# Side-chain requirements of a nanobody directed at a PilZ domain-containing protein

The surface this nanobody covers on its target, a PilZ domain-containing protein from Clostridia, consists of β-strands rich in nonpolar side chains and adjoining loops that are more polar. The structures and binding outcomes described here are all computed, and none has been measured in the laboratory.

Target sequence: MFFNSKKTKAKKENEARLKRINNFEVRYVTTRDPNQYGESIIGKGCVINILNNQFIIQSDSNVIFTHSIESLQCSELMSQNGIILSYTDDKTGEYVEVIAYYKYHRK

Starting nanobody: EVQVVESGGGLVQPGGSLRLSCAASGFTSSFSSYAVGWYRQAPGNQHERVAIITTRGNTKYPDSVKGRFTISRDNAKNTGYLQMNSLKSEDTAVYYCATIKLNFYGPSDEYWGQGTQVTVSS

Modelled complex:
């Protein structure tokens, strides 16, 4: 196995994970601002939609978050009631992280 | 109104040093919410980013300037800085400061200065 094929498999698995939550309802979305304490809510009552390779979280007509699925990293919360979405912005190098909490995925 | 103004440019011999300043004012949000970047453009070339400092204080440099240039910021003074050491003739360019605030959905808020000339000549 070559090093490049291992990276390609990980990218495909990450994209598949994002696609599995397409059309999920989200109770709220939070972010951590380094200039403020704790998490801040940036959207409530949202839906996840994947369209034209964009991962979109929106509330009615308001887009709360969007990023290309090809470069969006994700990690499900240990509680499995939400997902951490992150990327590093190519232009600034800023690390961006939001957490989407699912409306209905609690056990 | 938002203003970004560079200063500190000039003529310097190879091996010399310059310190550029980036004074920002008129932001409705805090200056600390903006990344600060230094970019340069020589005639006939595209913009090249030579330094960026994030809102969290992380810095990045291209290999062409790494080890010679140091970006910093003073959030209390709404000012960014670029220390340029061991200057070479290929560093000759107009240097621009940009302040950039990311938006989760849509274009970032960017404010650019008008530039300051740096000329490295023997």
């Amino acid at each position: 196995m070559f090093f490049n094929s291992k990276k390609t498999k990980a990218k495909k698995e990450n994209e598949a994970r994002l696609k599995r939550i397409n059309n999920f309802e989200v109770r709220y979305v939070t972010t951590r601002d380094p200039n403020q304490y704790g998490e801040s809510i940036i959207g409530k009552g949202c839906v996840i939609n994947i369209l034209n390779n964009q991962f979109i979280i929106q509330s009615d007509s308001n887009v709360i978050f969007t990023h290309s699925i090809e470069s969006l990293q994700c990690s499900e919360l240990m509680s499995q009631n939400g997902i951490i979405l992150s990327y590093t912005d190519d232009k600034t190098g800023e690390y961006v992280e939001v957490i989407a909490y699912y409306k209905y995925h609690r056990k | 109104e938002v203003q970004v103004v560079e200063s500190g440019g000039g003529l310097v011999q190879p091996g010399g040093s310059l310190r550029l300043s980036c004074a920002a004012s008129g932001f409705t949000s805090s200056f600390s919410s903006y990344a600060v970047g230094w970019y340069r453009q020589a005639p006939g070339n595209q913009h090249e980013r030579v330094a960026i400092i994030t809102t969290r204080g992380n810095t990045k440099y291209p290999d062409s300037v790494k080890g010679r240039f140091t970006i910093s910021r003073d959030n209390a003074k709404n000012t960014g800085y670029l220390q340029m050491n061991s200057l070479k003739s290929e560093d000759t360019a107009v240097y621009y400061c940009a302040t950039i605030k990311l938006n989760f959905y849509g274009p970032s808020d960017e404010y650019w200065g008008q530039g300051t000339q740096v000329t490295v000549s023997s």

Residues are numbered sequentially along each chain, without an antibody numbering scheme. In the starting design, F104 and Y105 of the binder's CDR3 lie on the strands, while L102 rests against target D89 and E94. Binder residues A35, I52 and I100 gather around target T92, and R49 and E110 engage the neighbouring target K91. From CDR2, T54 and T55 meet target E94. Binder S32 and R56 reach the target loop containing P34 and N35.

Each step applies a mutation to the working design, the best so far, and is judged against it. Only improvements are carried forward.

## 1. F104G

With F104G, the binder's predicted hold on the target is far looser. In CDR3, the phenylalanine ring lies against target T31, I42, F65, V96 and V98, while its backbone hydrogen-bonds to that of T66. Glycine leaves no reliable binding pose, probably because this largely hydrophobic pocket is emptied and the loop becomes more flexible.

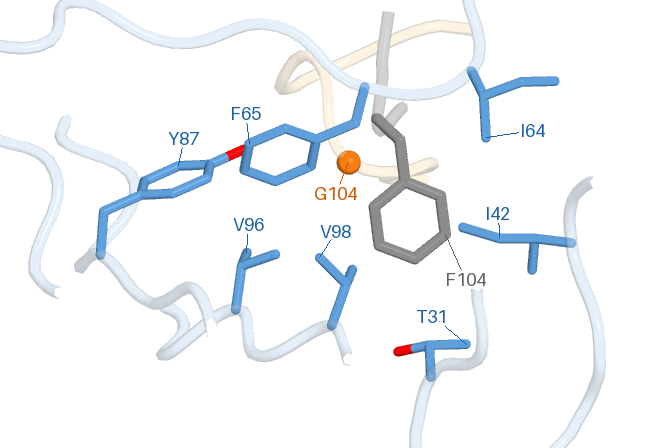
F104G beside target T31, I42, F65, V96 and V98, with the old side chain in gray, the new residue in orange and target residues in blue. The close-ups each come from a single predicted structure, whose polar contacts are dashed; only those that persist from model to model count as bonds in the text.

## 2. I52V

Predicted binding deteriorates after I52V. The CDR2 isoleucine sits against target T92, whereas the valine variant cannot be placed on the target with confidence. Valine is similarly branched but one carbon smaller, which suggests that reach matters here.

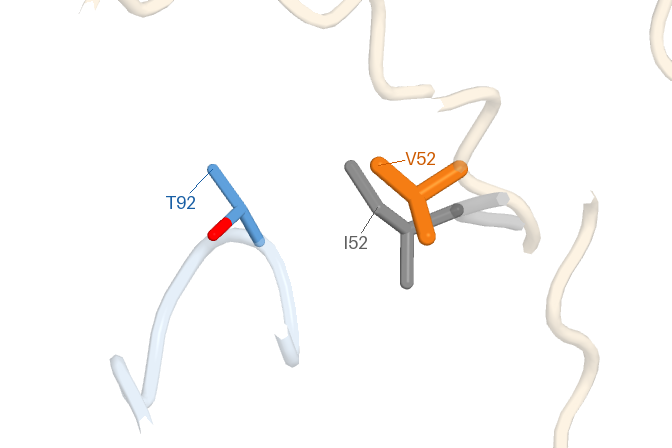
I52V beside target T92.

## 3. F104Y

Given F104Y, computed binding stays about level. Tyrosine preserves the pocket contacts and the backbone bond to target T66, and adds a hydrogen bond to T31. Binder R56 also gains contact with target Y95. The ring seems to be what counts, with the new bond perhaps only repaying the cost of burying a hydroxyl. The working design keeps F104.

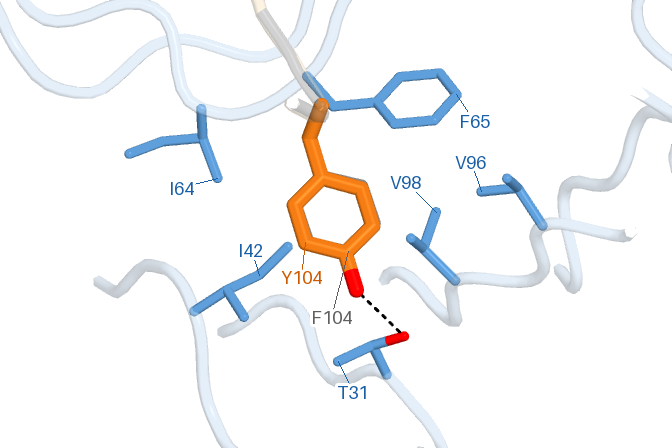
F104Y among target T31, I42, F65, V96 and V98.

## 4. Y105V

When Y105V is applied, binding is expected to strengthen greatly. Tyrosine at this CDR3 position contacts target V63 and I64. Valine keeps those contacts and also meets F65, although binder A35 loses its contact with target T92. A compact, β-branched side chain plausibly fits this nonpolar strand more closely than a long aromatic one. Y105V enters the working design.

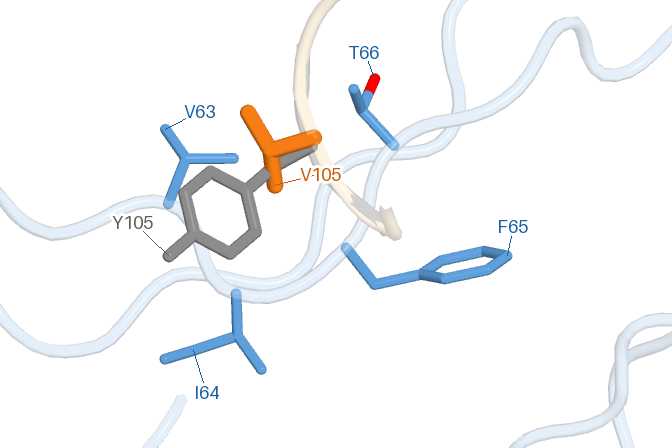
Y105V against target V63, I64, F65 and T66.

## 5. F104D

F104D is predicted to bind far more loosely than the working design. The ring that fills the pocket around target F65 and V96 is gone, and no dependable pose emerges. Aspartate is probably both too small for this space and too costly to strip of water, given its charge.

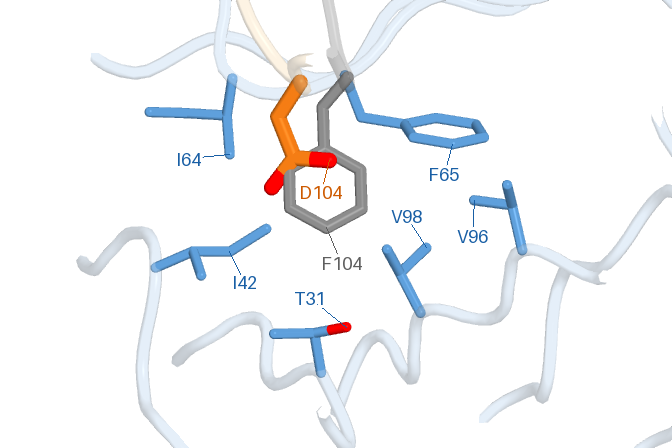
F104D laid onto the earlier design's pose, with target T31, I42, F65, V96 and V98.

## 6. F104G

The binder is changed by F104G, now alongside V105, and a severe impairment of binding is predicted. Once again, removing the ring from its pocket leaves the complex without a well-defined arrangement. The better fit at position 105 apparently cannot replace what F104 supplies.

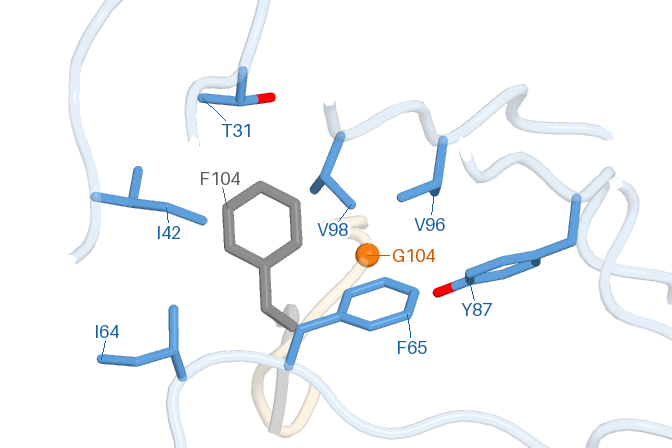
F104G laid onto the earlier design's pose, near target I42, F65, Y87, V96 and V98.

## 7. I100S

I100S makes the modelled hold on the target much looser. The CDR3 isoleucine presses against target T92, and with serine the binder finds no convincing placement. A small polar side chain likely fails to cover the threonine's methyl group as isoleucine can.

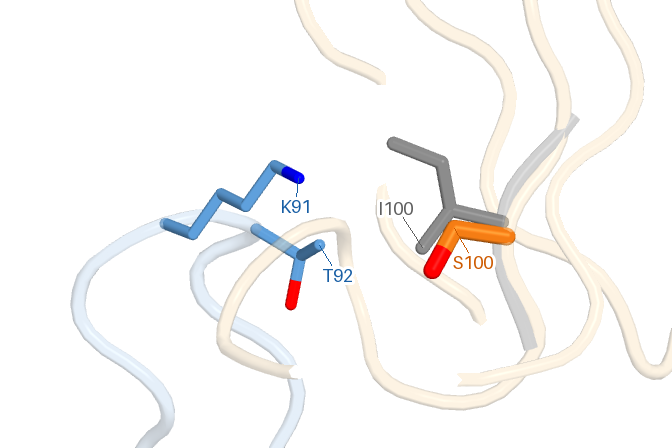
I100S laid onto the earlier design's pose, beside target K91 and T92.

## 8. E110Y

After E110Y, computed binding worsens. The CDR3 glutamate forms a salt bridge with target K91, whereas tyrosine only grazes K91 and T92. Elsewhere, binder S33 gains a hydrogen bond to target D33, and binder R56 meets target Y95. These additions seem insufficient to offset the lost charge pair, and E110 stays.

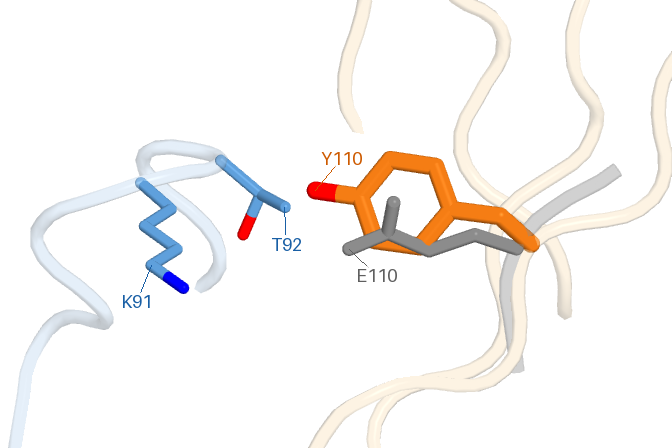
E110Y beside target K91 and T92.

## 9. K60N

Predicted binding rises with K60N. Neither lysine nor asparagine at this CDR2 position makes lasting contact with the target. Binder R56 gains contact with target Y95, but it also does so in steps 3 and 8 without an overall benefit, so the contacts do not explain the result. K60N joins Y105V in the working design.

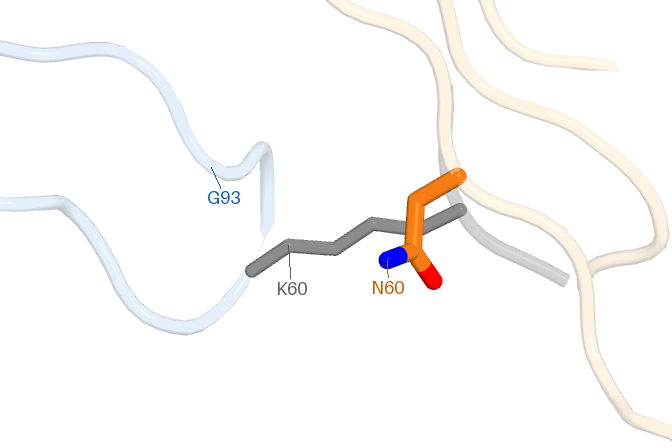
K60N with target G93.

## 10. V105Y

Under V105Y, the modelled association weakens sharply. The restored tyrosine touches target V63 and I64 but gives up F65, and binder T54 loses contact with target G93. This reversal of step 4 supports the view that valine fits the strand better, and V105 is retained.

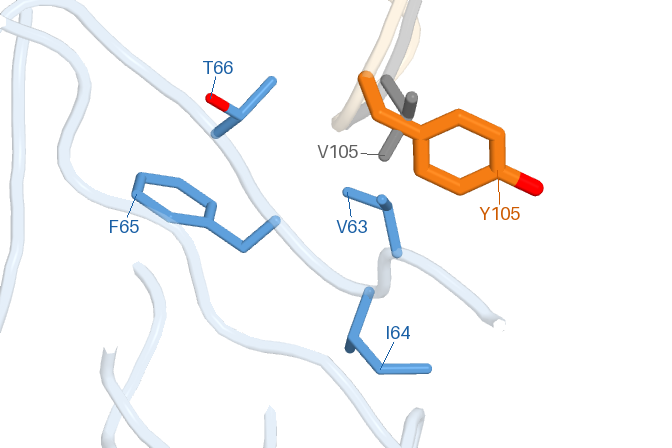
V105Y against target V63, I64, F65 and T66.

## 11. L102V

L102V is predicted to bind more tightly than the working design. Leucine at this CDR3 position rests on target D89 and E94; valine maintains those contacts and adds V96. Branching nearer the backbone may let it settle against the strand and meet that nonpolar side chain despite being shorter. L102V is carried forward with K60N + Y105V.

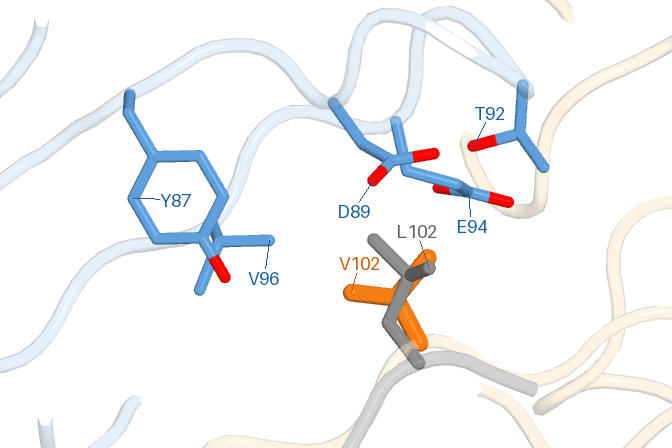
L102V among target Y87, D89, T92, E94 and V96.

## 12. V102K

What follows from V102K is a large predicted impairment. Lysine keeps contact with target D89 but loses E94 and V96. Although the acidic neighbours might seem to invite a positive charge, no salt bridge appears. The site seems to reward compact nonpolar packing over charge complementarity.

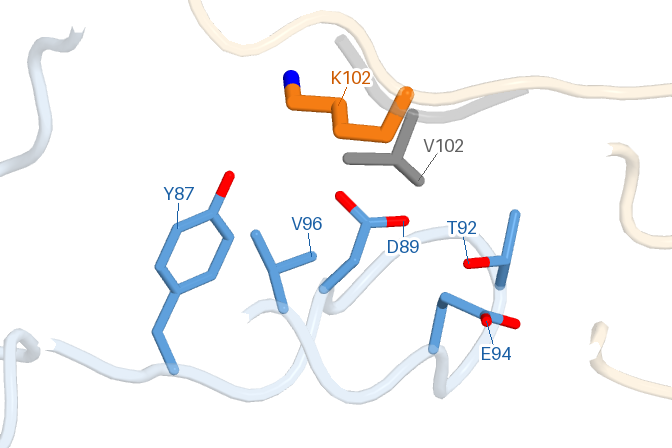
V102K among target Y87, D89, T92, E94 and V96.

## 13. R56Q

With R56Q, the computed hold is neither clearly tighter nor looser. The CDR2 arginine lies against target P34 and Y95. Glutamine retains P34 and exchanges the Y95 contact for a hydrogen bond to target E94. The trade appears roughly even, and R56 remains.

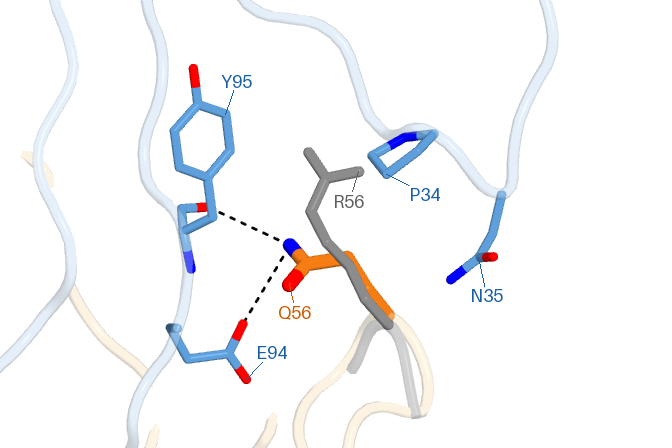
R56Q near target P34, N35, E94 and Y95.

## 14. N103Y

Modelled binding deteriorates after N103Y. Both side chains merely brush target Y87, and binder V102 even gains contact with target T92, so the contacts offer no explanation. One possibility is that asparagine suits the CDR3 conformation that presents V102 and F104 to the target.

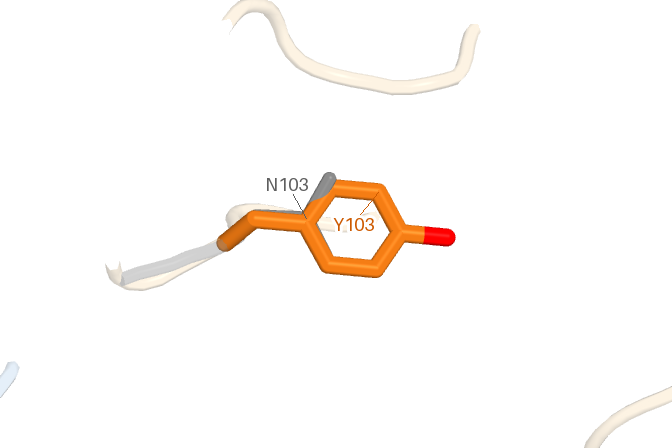
N103Y, with no target residue close enough to be drawn.

## 15. N103W

Given N103W, predicted binding drops steeply. Tryptophan, like asparagine, makes only glancing contact with target Y87. That the larger ring fares worse than tyrosine is consistent with bulk disturbing the loop, although the contacts do not demonstrate this. N103 is kept.

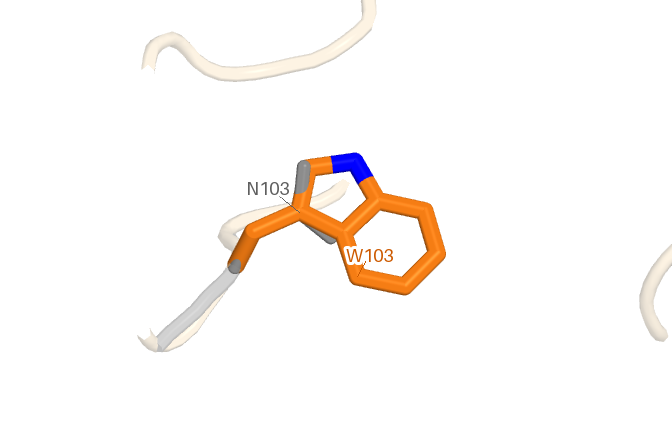
N103W, with no target residue near enough to appear.

## 16. I100Q

When I100Q is applied, binding is expected to weaken greatly. The binder adopts a different pose. In place of isoleucine's contact with target T92, glutamine hydrogen-bonds to the backbone of target E76 and M78 and lies against L77 and M78. Together with I100S, this suggests that a nonpolar residue here helps hold the original arrangement, and that new hydrogen bonds elsewhere do not compensate for losing it.

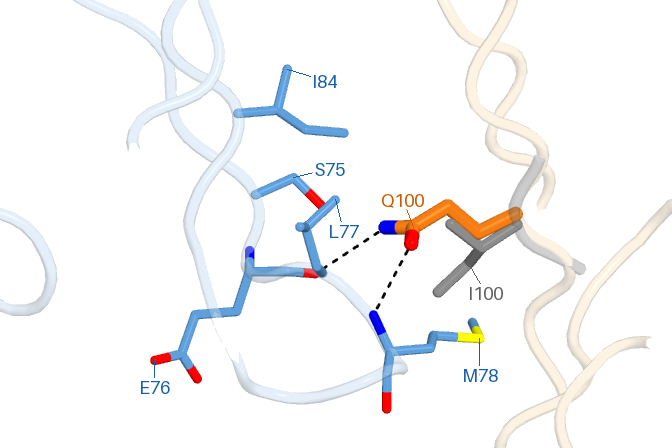
I100Q with the old binder laid onto the new pose, near target S75, E76, L77, M78 and I84.

## 17. Y34F

In predicted binding, Y34F is probably indistinguishable from the working design. The CDR1 tyrosine scarcely reaches target E94, and phenylalanine has no persistent contact. The hydroxyl thus seems to contribute little, and the mutation is not adopted.

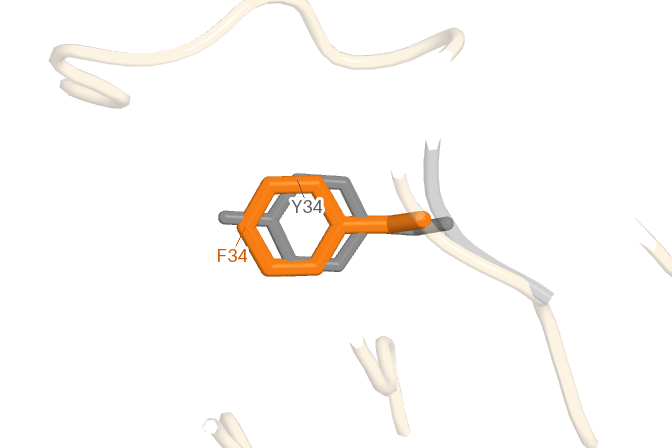
Y34F, with no target residue close enough to be shown.

## 18. S32T

The binder is changed by S32T, with no net effect predicted. Although this CDR1 serine makes a backbone hydrogen bond to target N35 in the starting design, it now only skims that residue, as does threonine. Such a marginal contact presumably leaves room for an extra methyl group. S32 stays.

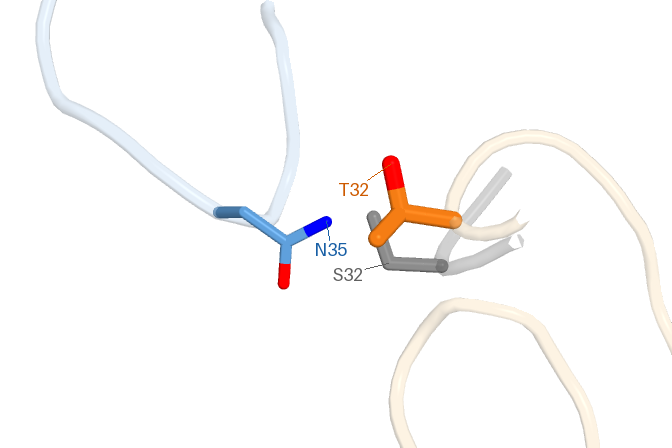
S32T beside target N35.

## 19. V102D

V102D leaves the predicted hold far looser. Valine fits against target D89, E94 and V96, while the aspartate variant has no trustworthy pose. Like lysine, it probably sacrifices nonpolar packing, and its carboxylate may also be repelled by D89 and E94. V102 is retained.

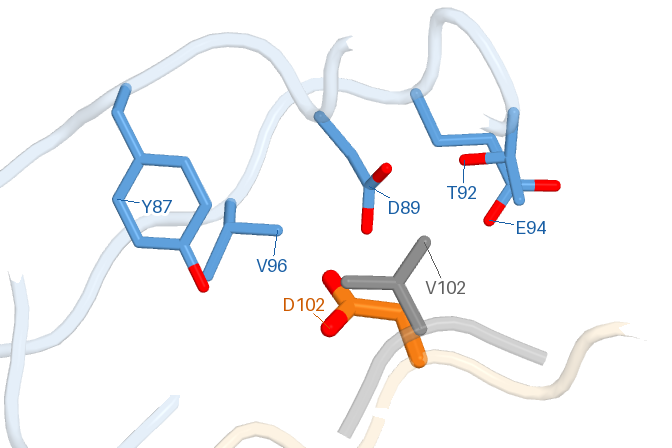
V102D laid onto the earlier design's pose, among target Y87, D89, T92, E94 and V96.

## The final design and what the target favors

The best design carries K60N + L102V + Y105V. It is predicted to bind far better than the starting nanobody, and its interface is modelled with confidence.

Final sequence: EVQVVESGGGLVQPGGSLRLSCAASGFTSSFSSYAVGWYRQAPGNQHERVAIITTRGNTNYPDSVKGRFTISRDNAKNTGYLQMNSLKSEDTAVYYCATIKVNFVGPSDEYWGQGTQVTVSS

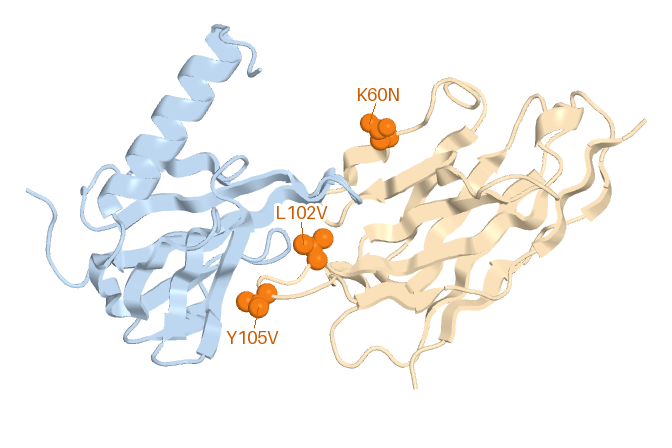
The whole final complex, with the target in pale blue, the binder in pale orange and the side chains of K60N + L102V + Y105V as orange spheres.

The predictions favor a binder whose CDR3 places an aromatic ring at position 104, either phenylalanine or tyrosine, in the pocket formed by target T31, I42, F65, V96 and V98. Around that ring they favor compact nonpolar side chains: valine outperforms leucine at 102 and, by a wide margin, tyrosine at 105. At the target's K91 and T92 loop, they favor isoleucine at binder positions 52 and 100, with glutamate at 110 to pair with the lysine. Asparagine is preferred over the alternatives tried at 60 and 103, for reasons that direct contacts do not reveal.

The mutations tried at binder positions 32, 34 and 56 make little predicted difference. The changes to avoid are removing the ring at 104, placing either charge at 102, introducing a polar residue at 100, shortening 52, breaking the salt bridge at 110, and putting aromatic bulk at 103 or 105.